User: The target is the bacterial conjugal transfer protein TraJ.

Target sequence: MKGTKTVDTRDRQRPLKVWVNEAERVRIEAQAKATGLSVSGYLRSVGLGYQPRSVLDLEAVERLAKVNADLGRLGGLLKLWLTDTPGRGAPVADVRDLLNRIKDTQDELREAVTRL

Starting minibinder: MSKKLKNFLKFLAKILKIYKKFDKNGEMNSEESIKAFFKELKKSFGMDLPSLSKKFKSMASAIQ

Co-folded model of the target and the binder:
């Protein structure tokens, strides 16, 4: 029953304790959440010298890329409409303005990704 | 992710959800479908398209 500890087995009977104030607790909990780890897992990793990577940044990049692709599809349809059926179903100026906003938004999203 | 970026993505998702409702298999190319799309945008946001475009720009600027 009491065998050799494996690499993945933690000693649940003898945990380490860390006393923190409220500001430290909030910050540590936010860092653990940003890496997708429990508070205990985050502190263990950092204490062992690892630098856990942020899974929230990766999810944000993927979400932004998907939104940008969908905006591109909508923009393409609006451009086709402006060429093939202008004025049918909406004023040309309103459609062109929306297309311009979509193009500007794609640029802003690309810039926002570089800030992650 | 910043709170401003999350809010902007929610705003964009609302527009894109409406777009996808009317663009099944690339079929948003009829006068009726495009007219319905813009009417639904107006209804959902409670504003006309020029006002929506201004809000679009304002929210995009906030994520810098």
């Amino acid at each position: 029953m009491k065998g050799t500890k494996t690499v993945d087995t933690r000693d649940r009977q003898r945990p380490l304790k860390v006393w923190v104030n409220e500001a430290e607790r909030v910050r540590i909990e936010a860092q653990a959440k940003a890496t997708g780890l429990s508070v205990s897992g985050y502190l263990r990793s950092v204490g062992l010298g690892y630098q856990p990577r942020s899974v929230l940044d990766l999810e944000a990049v993927e979400r932004l890329a998907k939104v940008n692709a969908d905006l591109g599809r909508l923009g393409g349809l609006l451009k086709l409409w402006l060429t093939d059926t202008p004025g049918r179903g909406a004023p040309v100026a309103d459609v062109r303005d929306l297309l311009n906003r979509i193009k500007d938004t794609q640029d802003e999203l690309r810039e926002a990704v570089t800030r992650l | 992710m910043s709170k401003k970026l999350k809010n902007f993505l929610k705003f964009l998702a609302k527009i894109l959800k409406i777009y996808k409702k009317f663009d099944k298999n690339g079929e948003m190319n009829s006068e009726e479908s495009i007219k319905a799309f813009f009417k639904e945008l107006k209804k959902s946001f409670g504003m006309d398209l020029p006002s929506l475009s201004k809000k679009f720009k304002s929210m995009a600027s906030a994520i810098q």

Advisor: All structures and effects described here are computed predictions rather than measurements, and real binding may differ.

User: Evaluate L49I: is the mutant predicted to bind better, worse or equivalently?

Advisor: Worse, so the starting design remains the current lead. Neither version docks reliably, leaving no contacts to explain this replacement in binder helix 3.

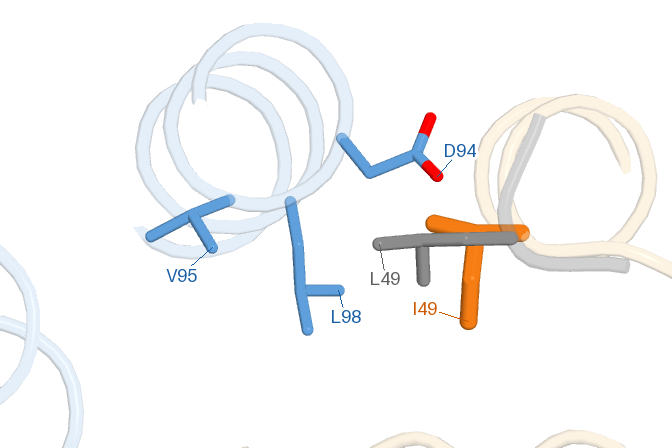
L49I is shown with the old side chain in gray, the new in orange, and target Asp94, Val95 and Leu98 in blue. Dashes in these pictures mark polar contacts in a single prediction; the text follows the consensus of the predictions, so the two can differ.

User: True or false: D23N changes predicted binding very little.

Advisor: False; it improves greatly, and this mutant becomes the current lead. The binder now adopts a credible bound position, although its Asn23, in helix 1, only grazes target Leu77. Removing a negative charge may help, but that faint contact cannot explain the gain.

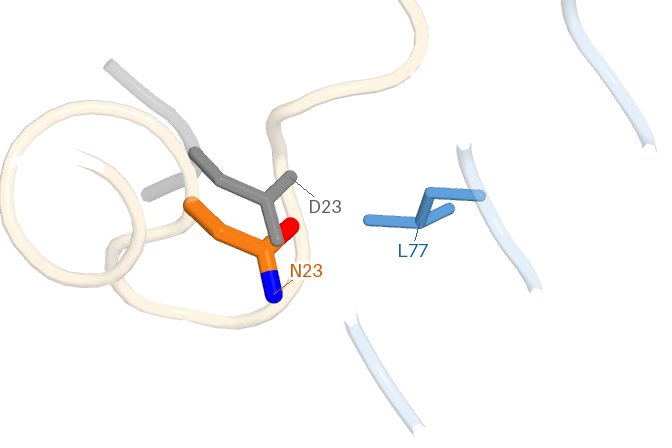
D23N is shown with target Leu77.

User: Would K57E be a step backward?

Advisor: Yes, predicted binding worsens. In binder helix 3, Lys57 just brushes target Arg101, whereas Glu57 rests against it. Despite the opposite charges, no salt bridge appears, and the reason for the decline is unclear.

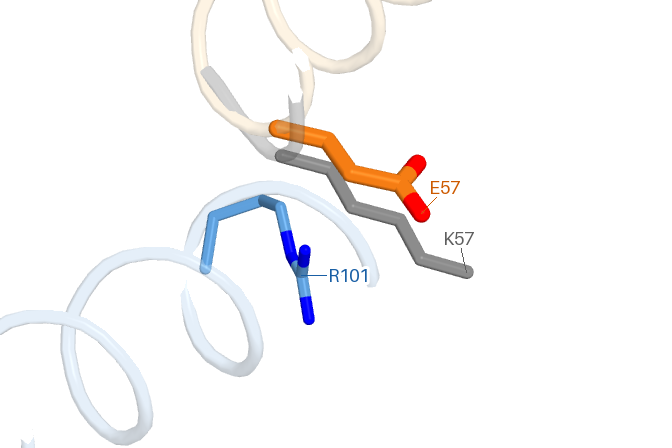
K57E is shown with target Arg101.

User: Is Y19V an upgrade over the current lead?

Advisor: No, it's a large predicted downgrade. Tyr19 in binder helix 1 lies against target Arg73, Leu74 and Leu77, and the valine mutant has no reliable placement. Valine probably cannot cover that surface as the ring does.

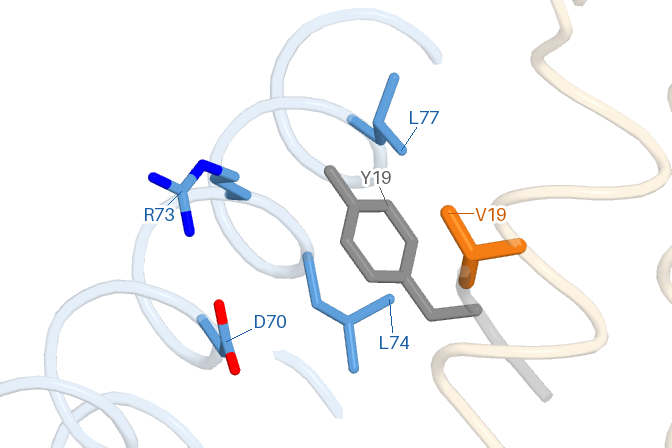
Y19V is shown with target Asp70, Arg73, Leu74 and Leu77.

User: Does Y19E make this a weaker binder?

Advisor: Yes, much weaker in the prediction. Binder Glu19 keeps tyrosine's contacts with target Leu74 and Leu77 and forms a salt bridge with Arg73. A few contacts appear elsewhere, but binder Lys20 loses its salt bridge to target Asp70. Both replacements suggest that the broad aromatic ring matters here.

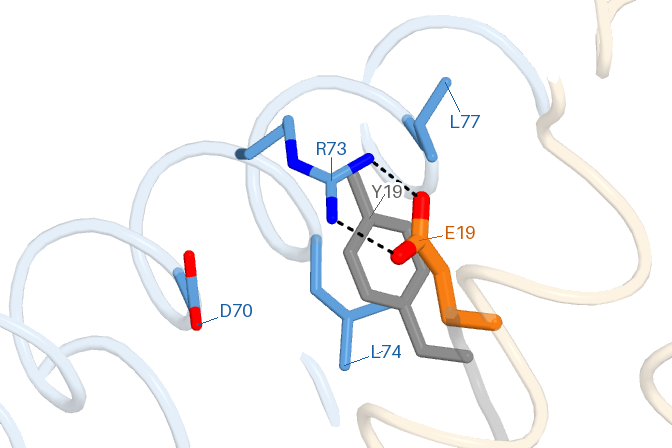
Y19E is shown with target Asp70, Arg73, Leu74 and Leu77.

User: Evaluate E31I: better binder, worse binder or equivalent?

Advisor: A far worse binder, as modelled. Glu31 in binder helix 2 forms a salt bridge with Arg88 in a target loop. Isoleucine cannot pair with that charge, which may be why docking becomes uncertain.

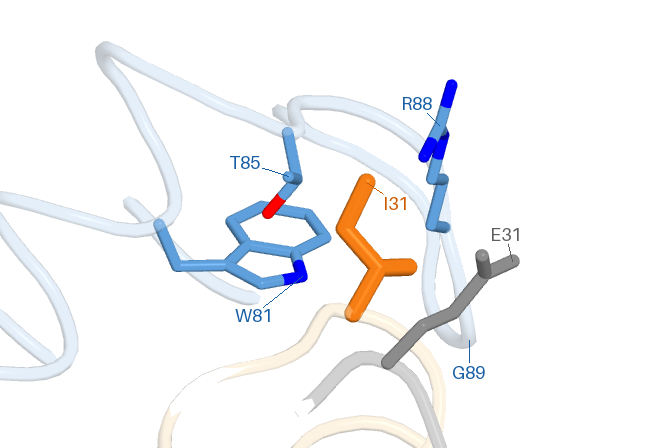
E31I is overlaid on the earlier pose, with target Trp81, Thr85, Arg88 and Gly89.

User: True or false: compared with the current lead, L49R+S53Y changes binding very little.

Advisor: False; predicted binding deteriorates sharply. In binder helix 3, Leu49 rests on target Asp94, and Ser53 skims Asp94, Asp97, Leu98 and Arg101. The mutant has no dependable bound position. The larger side chains may crowd this patch, but neither can be blamed separately.

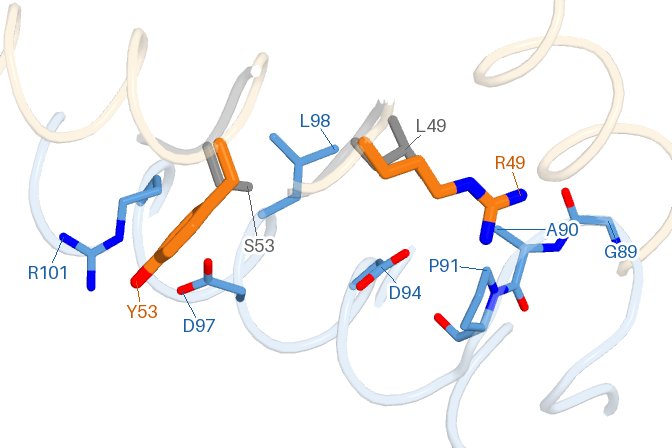
L49R+S53Y is overlaid on the earlier pose, with target residues including Asp94, Asp97, Leu98 and Arg101.

User: Would M1I be a step backward?

Advisor: Yes, expected binding worsens greatly. Met1, at the binder's tip, grazes target Ala60, and Ile1 grazes Asp57 as well. Binder Ser53 also gains a hydrogen bond to target Asp97. These small shifts do not explain the loss.

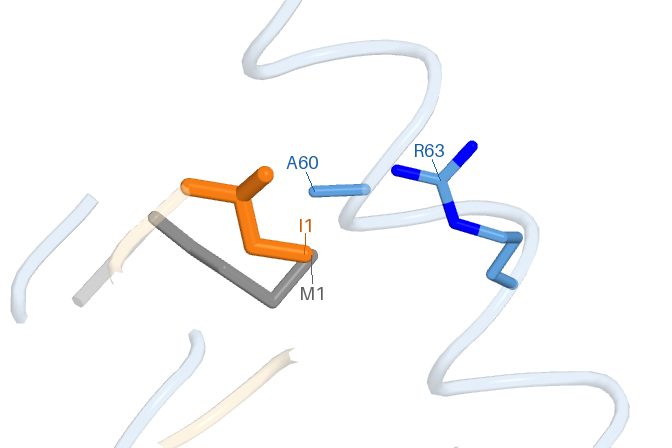
M1I is shown with target Ala60 and Arg63.

User: Is A13E an upgrade over the current lead?

Advisor: Yes, it's a large predicted upgrade, and A13E joins D23N in the current lead. Ala13 in binder helix 1 has no lasting target contact, while Glu13 forms a salt bridge with target Arg63 and leans on Val67. The longer, acidic side chain plausibly adds an anchor where alanine cannot reach.

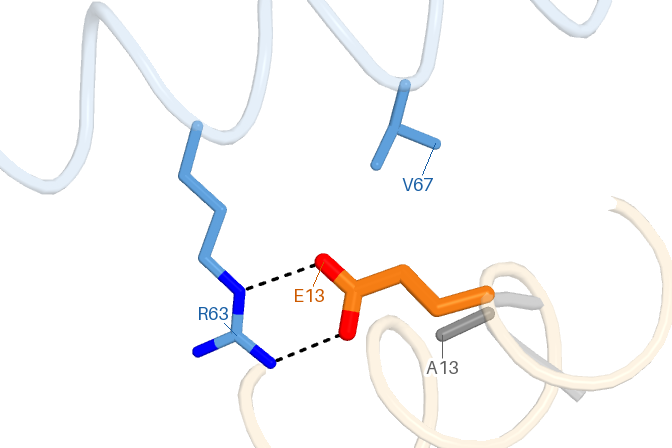
A13E is shown with target Arg63 and Val67.

User: Does E31D make this a weaker binder?

Advisor: No, predicted binding is essentially unchanged, and the current lead keeps Glu31. Either acid lies against target Arg88 and forms a salt bridge with it. Taken with E31I, this suggests that charge matters more than exact length.

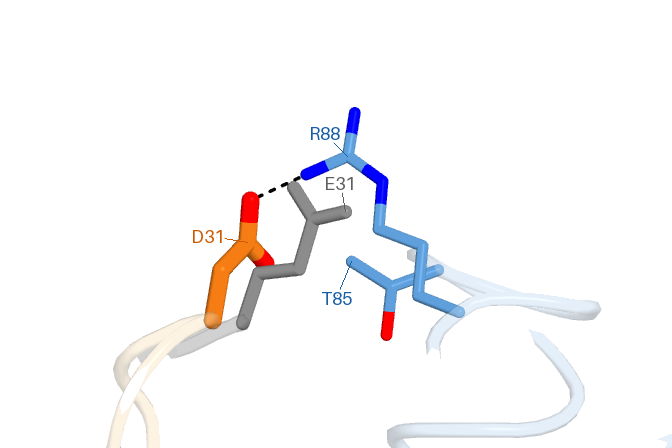
E31D is shown with target Thr85 and Arg88.

User: Evaluate S53E: better, worse or equivalent?

Advisor: Far worse, by prediction. Binder Ser53 lightly touches target Asp94, Asp97, Leu98 and Arg101, while the glutamate mutant cannot be placed reliably. A long acidic side chain may crowd the site or be repelled by the aspartates.

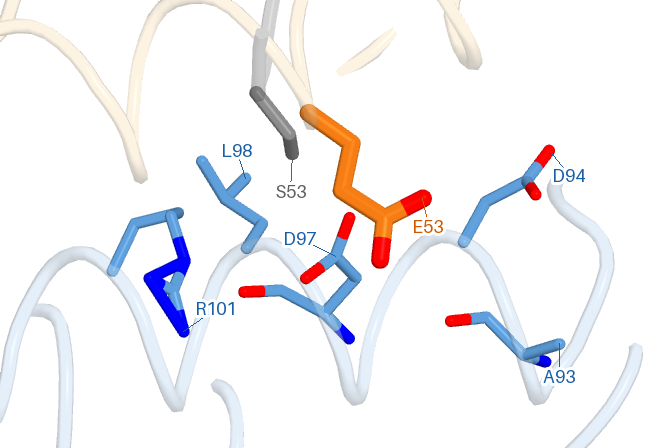
S53E is overlaid on the earlier pose, with target Ala93, Asp94, Asp97, Leu98 and Arg101.

User: True or false: F38Q+F56Y changes binding very little.

Advisor: False; modelled binding deteriorates severely. Phe38 in binder helix 2 nestles against target Leu78, Trp81, Ala90 and Val95, and Phe56 in helix 3 against target Leu98, Arg101, Ile102 and Thr105. Both replacements bring polar groups to largely hydrophobic patches, so either could be why the mutant no longer docks convincingly.

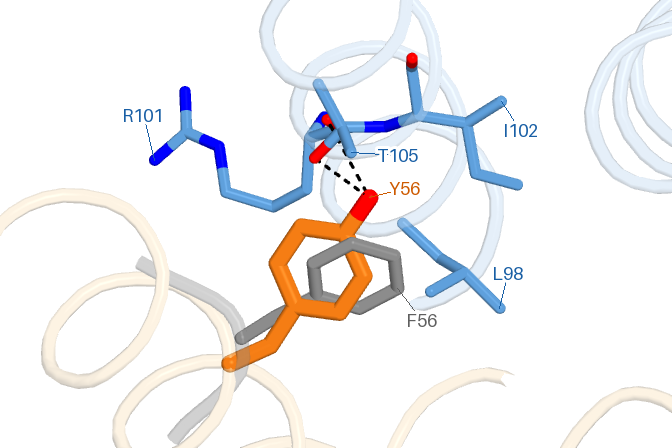
The F56Y replacement is shown with target Leu98, Arg101, Ile102 and Thr105.

User: Would L49I+F56M be a step backward?

Advisor: No, a predicted step forward, and both enter the current lead. Binder Ile49 rests on target Asp94 as leucine does, while Met56 keeps target Leu98 and Arg101 but gives up Ile102 and Thr105. Elsewhere, binder Leu12 trades target Leu71 for Leu109, binder Phe38 and Ser53 settle against target Leu98 and Arg101 respectively, and binder Pro50 leaves Asp94. Flexible methionine may let the helices seat better. L49I alone fares worse in the starting design, but that background differs, so the credit belongs to the pair.

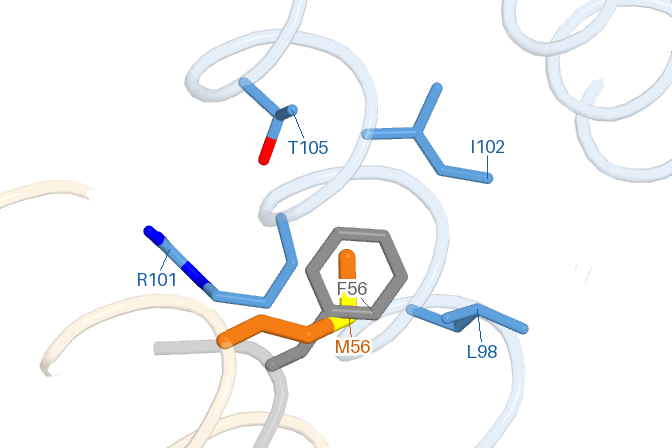
The F56M replacement is shown with target Leu98, Arg101, Ile102 and Thr105.

User: Is I34Q an upgrade?

Advisor: No, it's a sideways move in the prediction and is not kept. In binder helix 2, Gln34 preserves isoleucine's contact with target Trp81 and adds a hydrogen bond to Thr85. Binder helix 1 gains some packing, perhaps offset by other contacts lost at target Leu98 and Arg101.

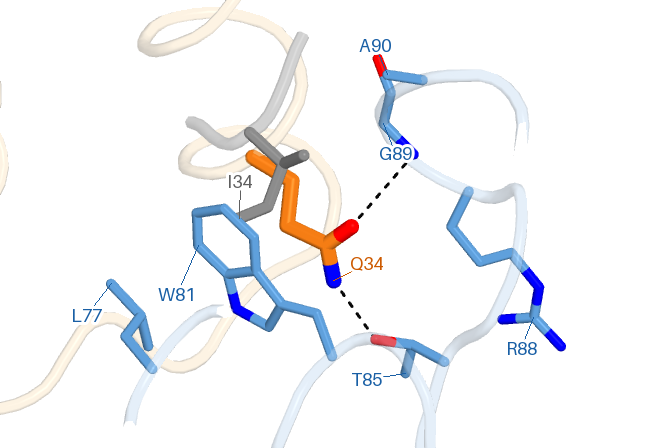
I34Q is shown with target residues including Trp81, Thr85 and Arg88.

User: Does M28Y make this a weaker binder?

Advisor: No, expected binding is about the same, so Met28 stays. This binder loop residue rests on target Leu77, whereas Tyr28 makes no persistent target contact. Among other shifts, binder Tyr19 picks up Leu77, which may compensate.

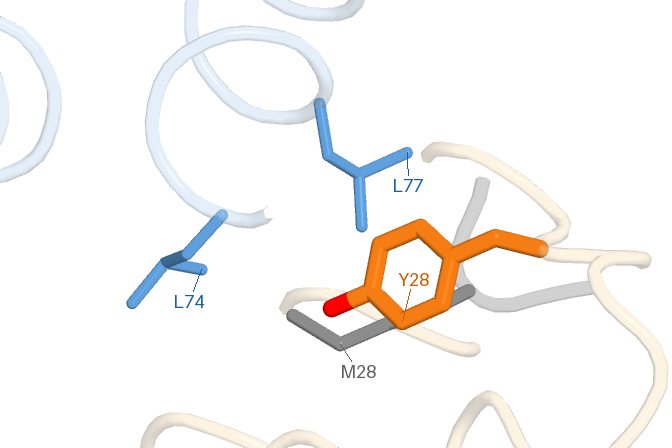
M28Y is shown with target Leu74 and Leu77.

User: Evaluate F38Y: better, worse or equivalent?

Advisor: A far worse binder, as computed. Binder Phe38 sits among target Leu78, Ala90, Val95 and Leu98, and with tyrosine the bound arrangement becomes uncertain. This nonpolar pocket probably offers the added hydroxyl neither room nor a partner.

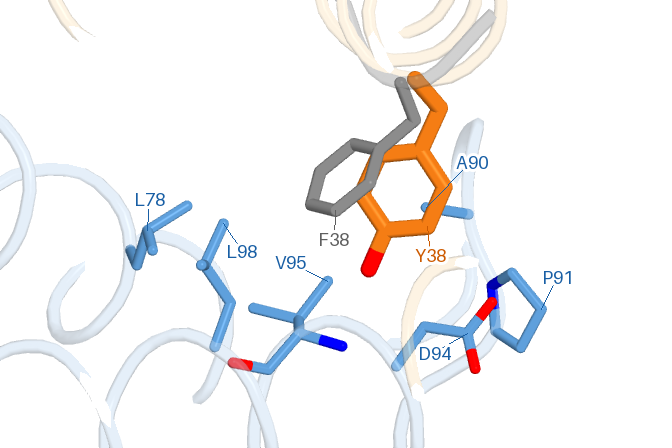
F38Y is overlaid on the earlier pose, with target residues including Leu78, Ala90, Val95 and Leu98.

User: True or false: F8L changes predicted binding very little.

Advisor: True, and the current lead stands. Phe8 in binder helix 1 touches target Thr105 and Leu109, while Leu8 reaches only Thr105. Other contacts come and go, and a smaller hydrophobic residue seems adequate.

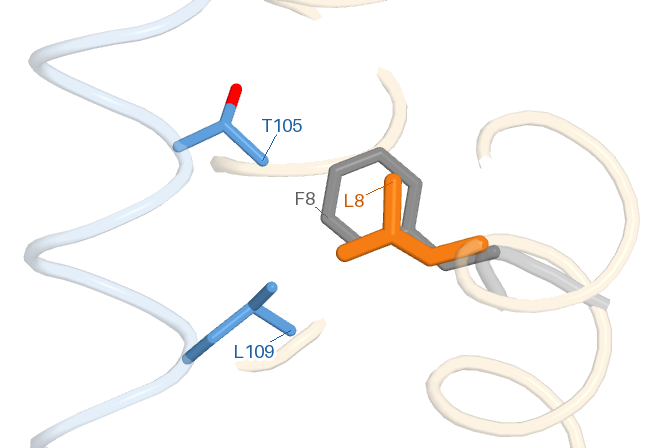
F8L is shown with target Thr105 and Leu109.

User: Would M56L be a step backward?

Advisor: No, the prediction is more like standing still, so Met56 remains. Binder Leu56 keeps target Arg101 but loses Leu98, and binder Lys57 slips off Arg101. The site apparently accepts either medium-sized hydrophobic side chain.

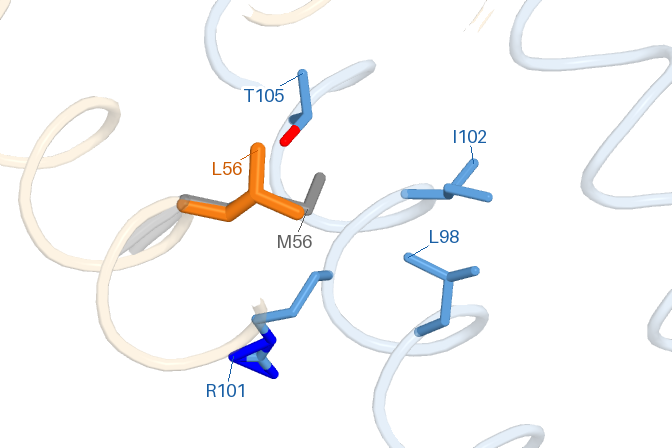
M56L is shown with target Leu98, Arg101, Ile102 and Thr105.

User: Is S53D+Q64E an upgrade over the current lead?

Advisor: No, it's a predicted sideways move, and neither is kept. Binder Asp53 adds a salt bridge to serine's contact with target Arg101 but sits near the like charge of Asp97. At the binder's end, Gln64 brushes target Glu108 and Arg115, whereas Glu64 puts a negative charge beside Glu108. Attraction and repulsion may roughly cancel.

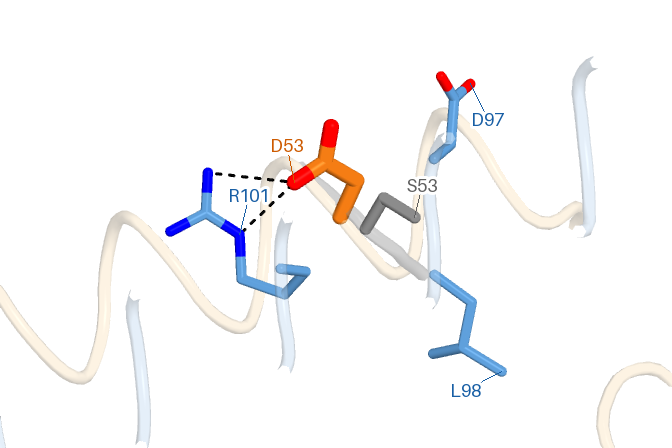
The S53D replacement is shown with target Asp97, Leu98 and Arg101.

User: Which design is best overall?

Advisor: The mutant carrying A13E+D23N+L49I+F56M, which is predicted to bind far better than the start, with a well-defined interface.

Final sequence: MSKKLKNFLKFLEKILKIYKKFNKNGEMNSEESIKAFFKELKKSFGMDIPSLSKKMKSMASAIQ

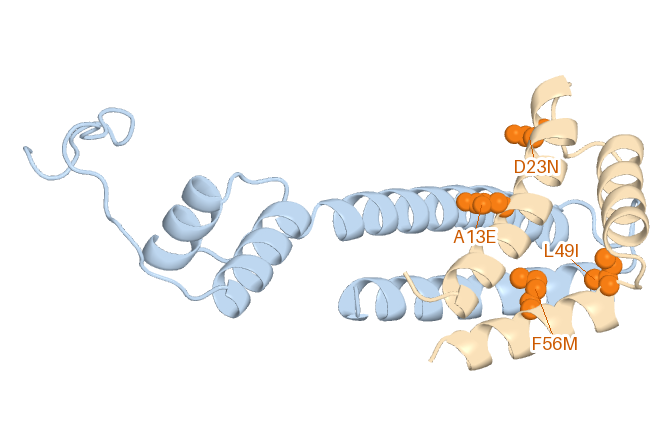
The final complex is shown with the target in pale blue, the binder in pale orange, and the replaced side chains as orange spheres.

User: What does this target want from a binder?

Advisor: The predictions favor a hydrophobic face edged with complementary charges. In binder helix 1, Leu5, Phe8, Leu9, Leu12 and Leu16 cover the target surface around Leu64, Val67, Leu71 and Leu109, while aromatic Tyr19 lies on target Arg73 and Leu74. Binder Phe38 fills the nonpolar pocket by target Leu78 and Val95. Alongside Ile49, binder position 56 does well with methionine or leucine.

For charges, they favor binder Glu13 opposite target Arg63, binder Lys20 opposite target Asp70, and either acid at binder position 31 near target Arg88. They also prefer Asn23, Met1 and Lys57 in the binder to the alternatives tried, for reasons the contacts leave open.

They argue against swapping the binder's Tyr19 for valine or glutamate, removing the acid at 31, adding polarity at 38, or placing a long side chain such as glutamate at 53, where small serine fits.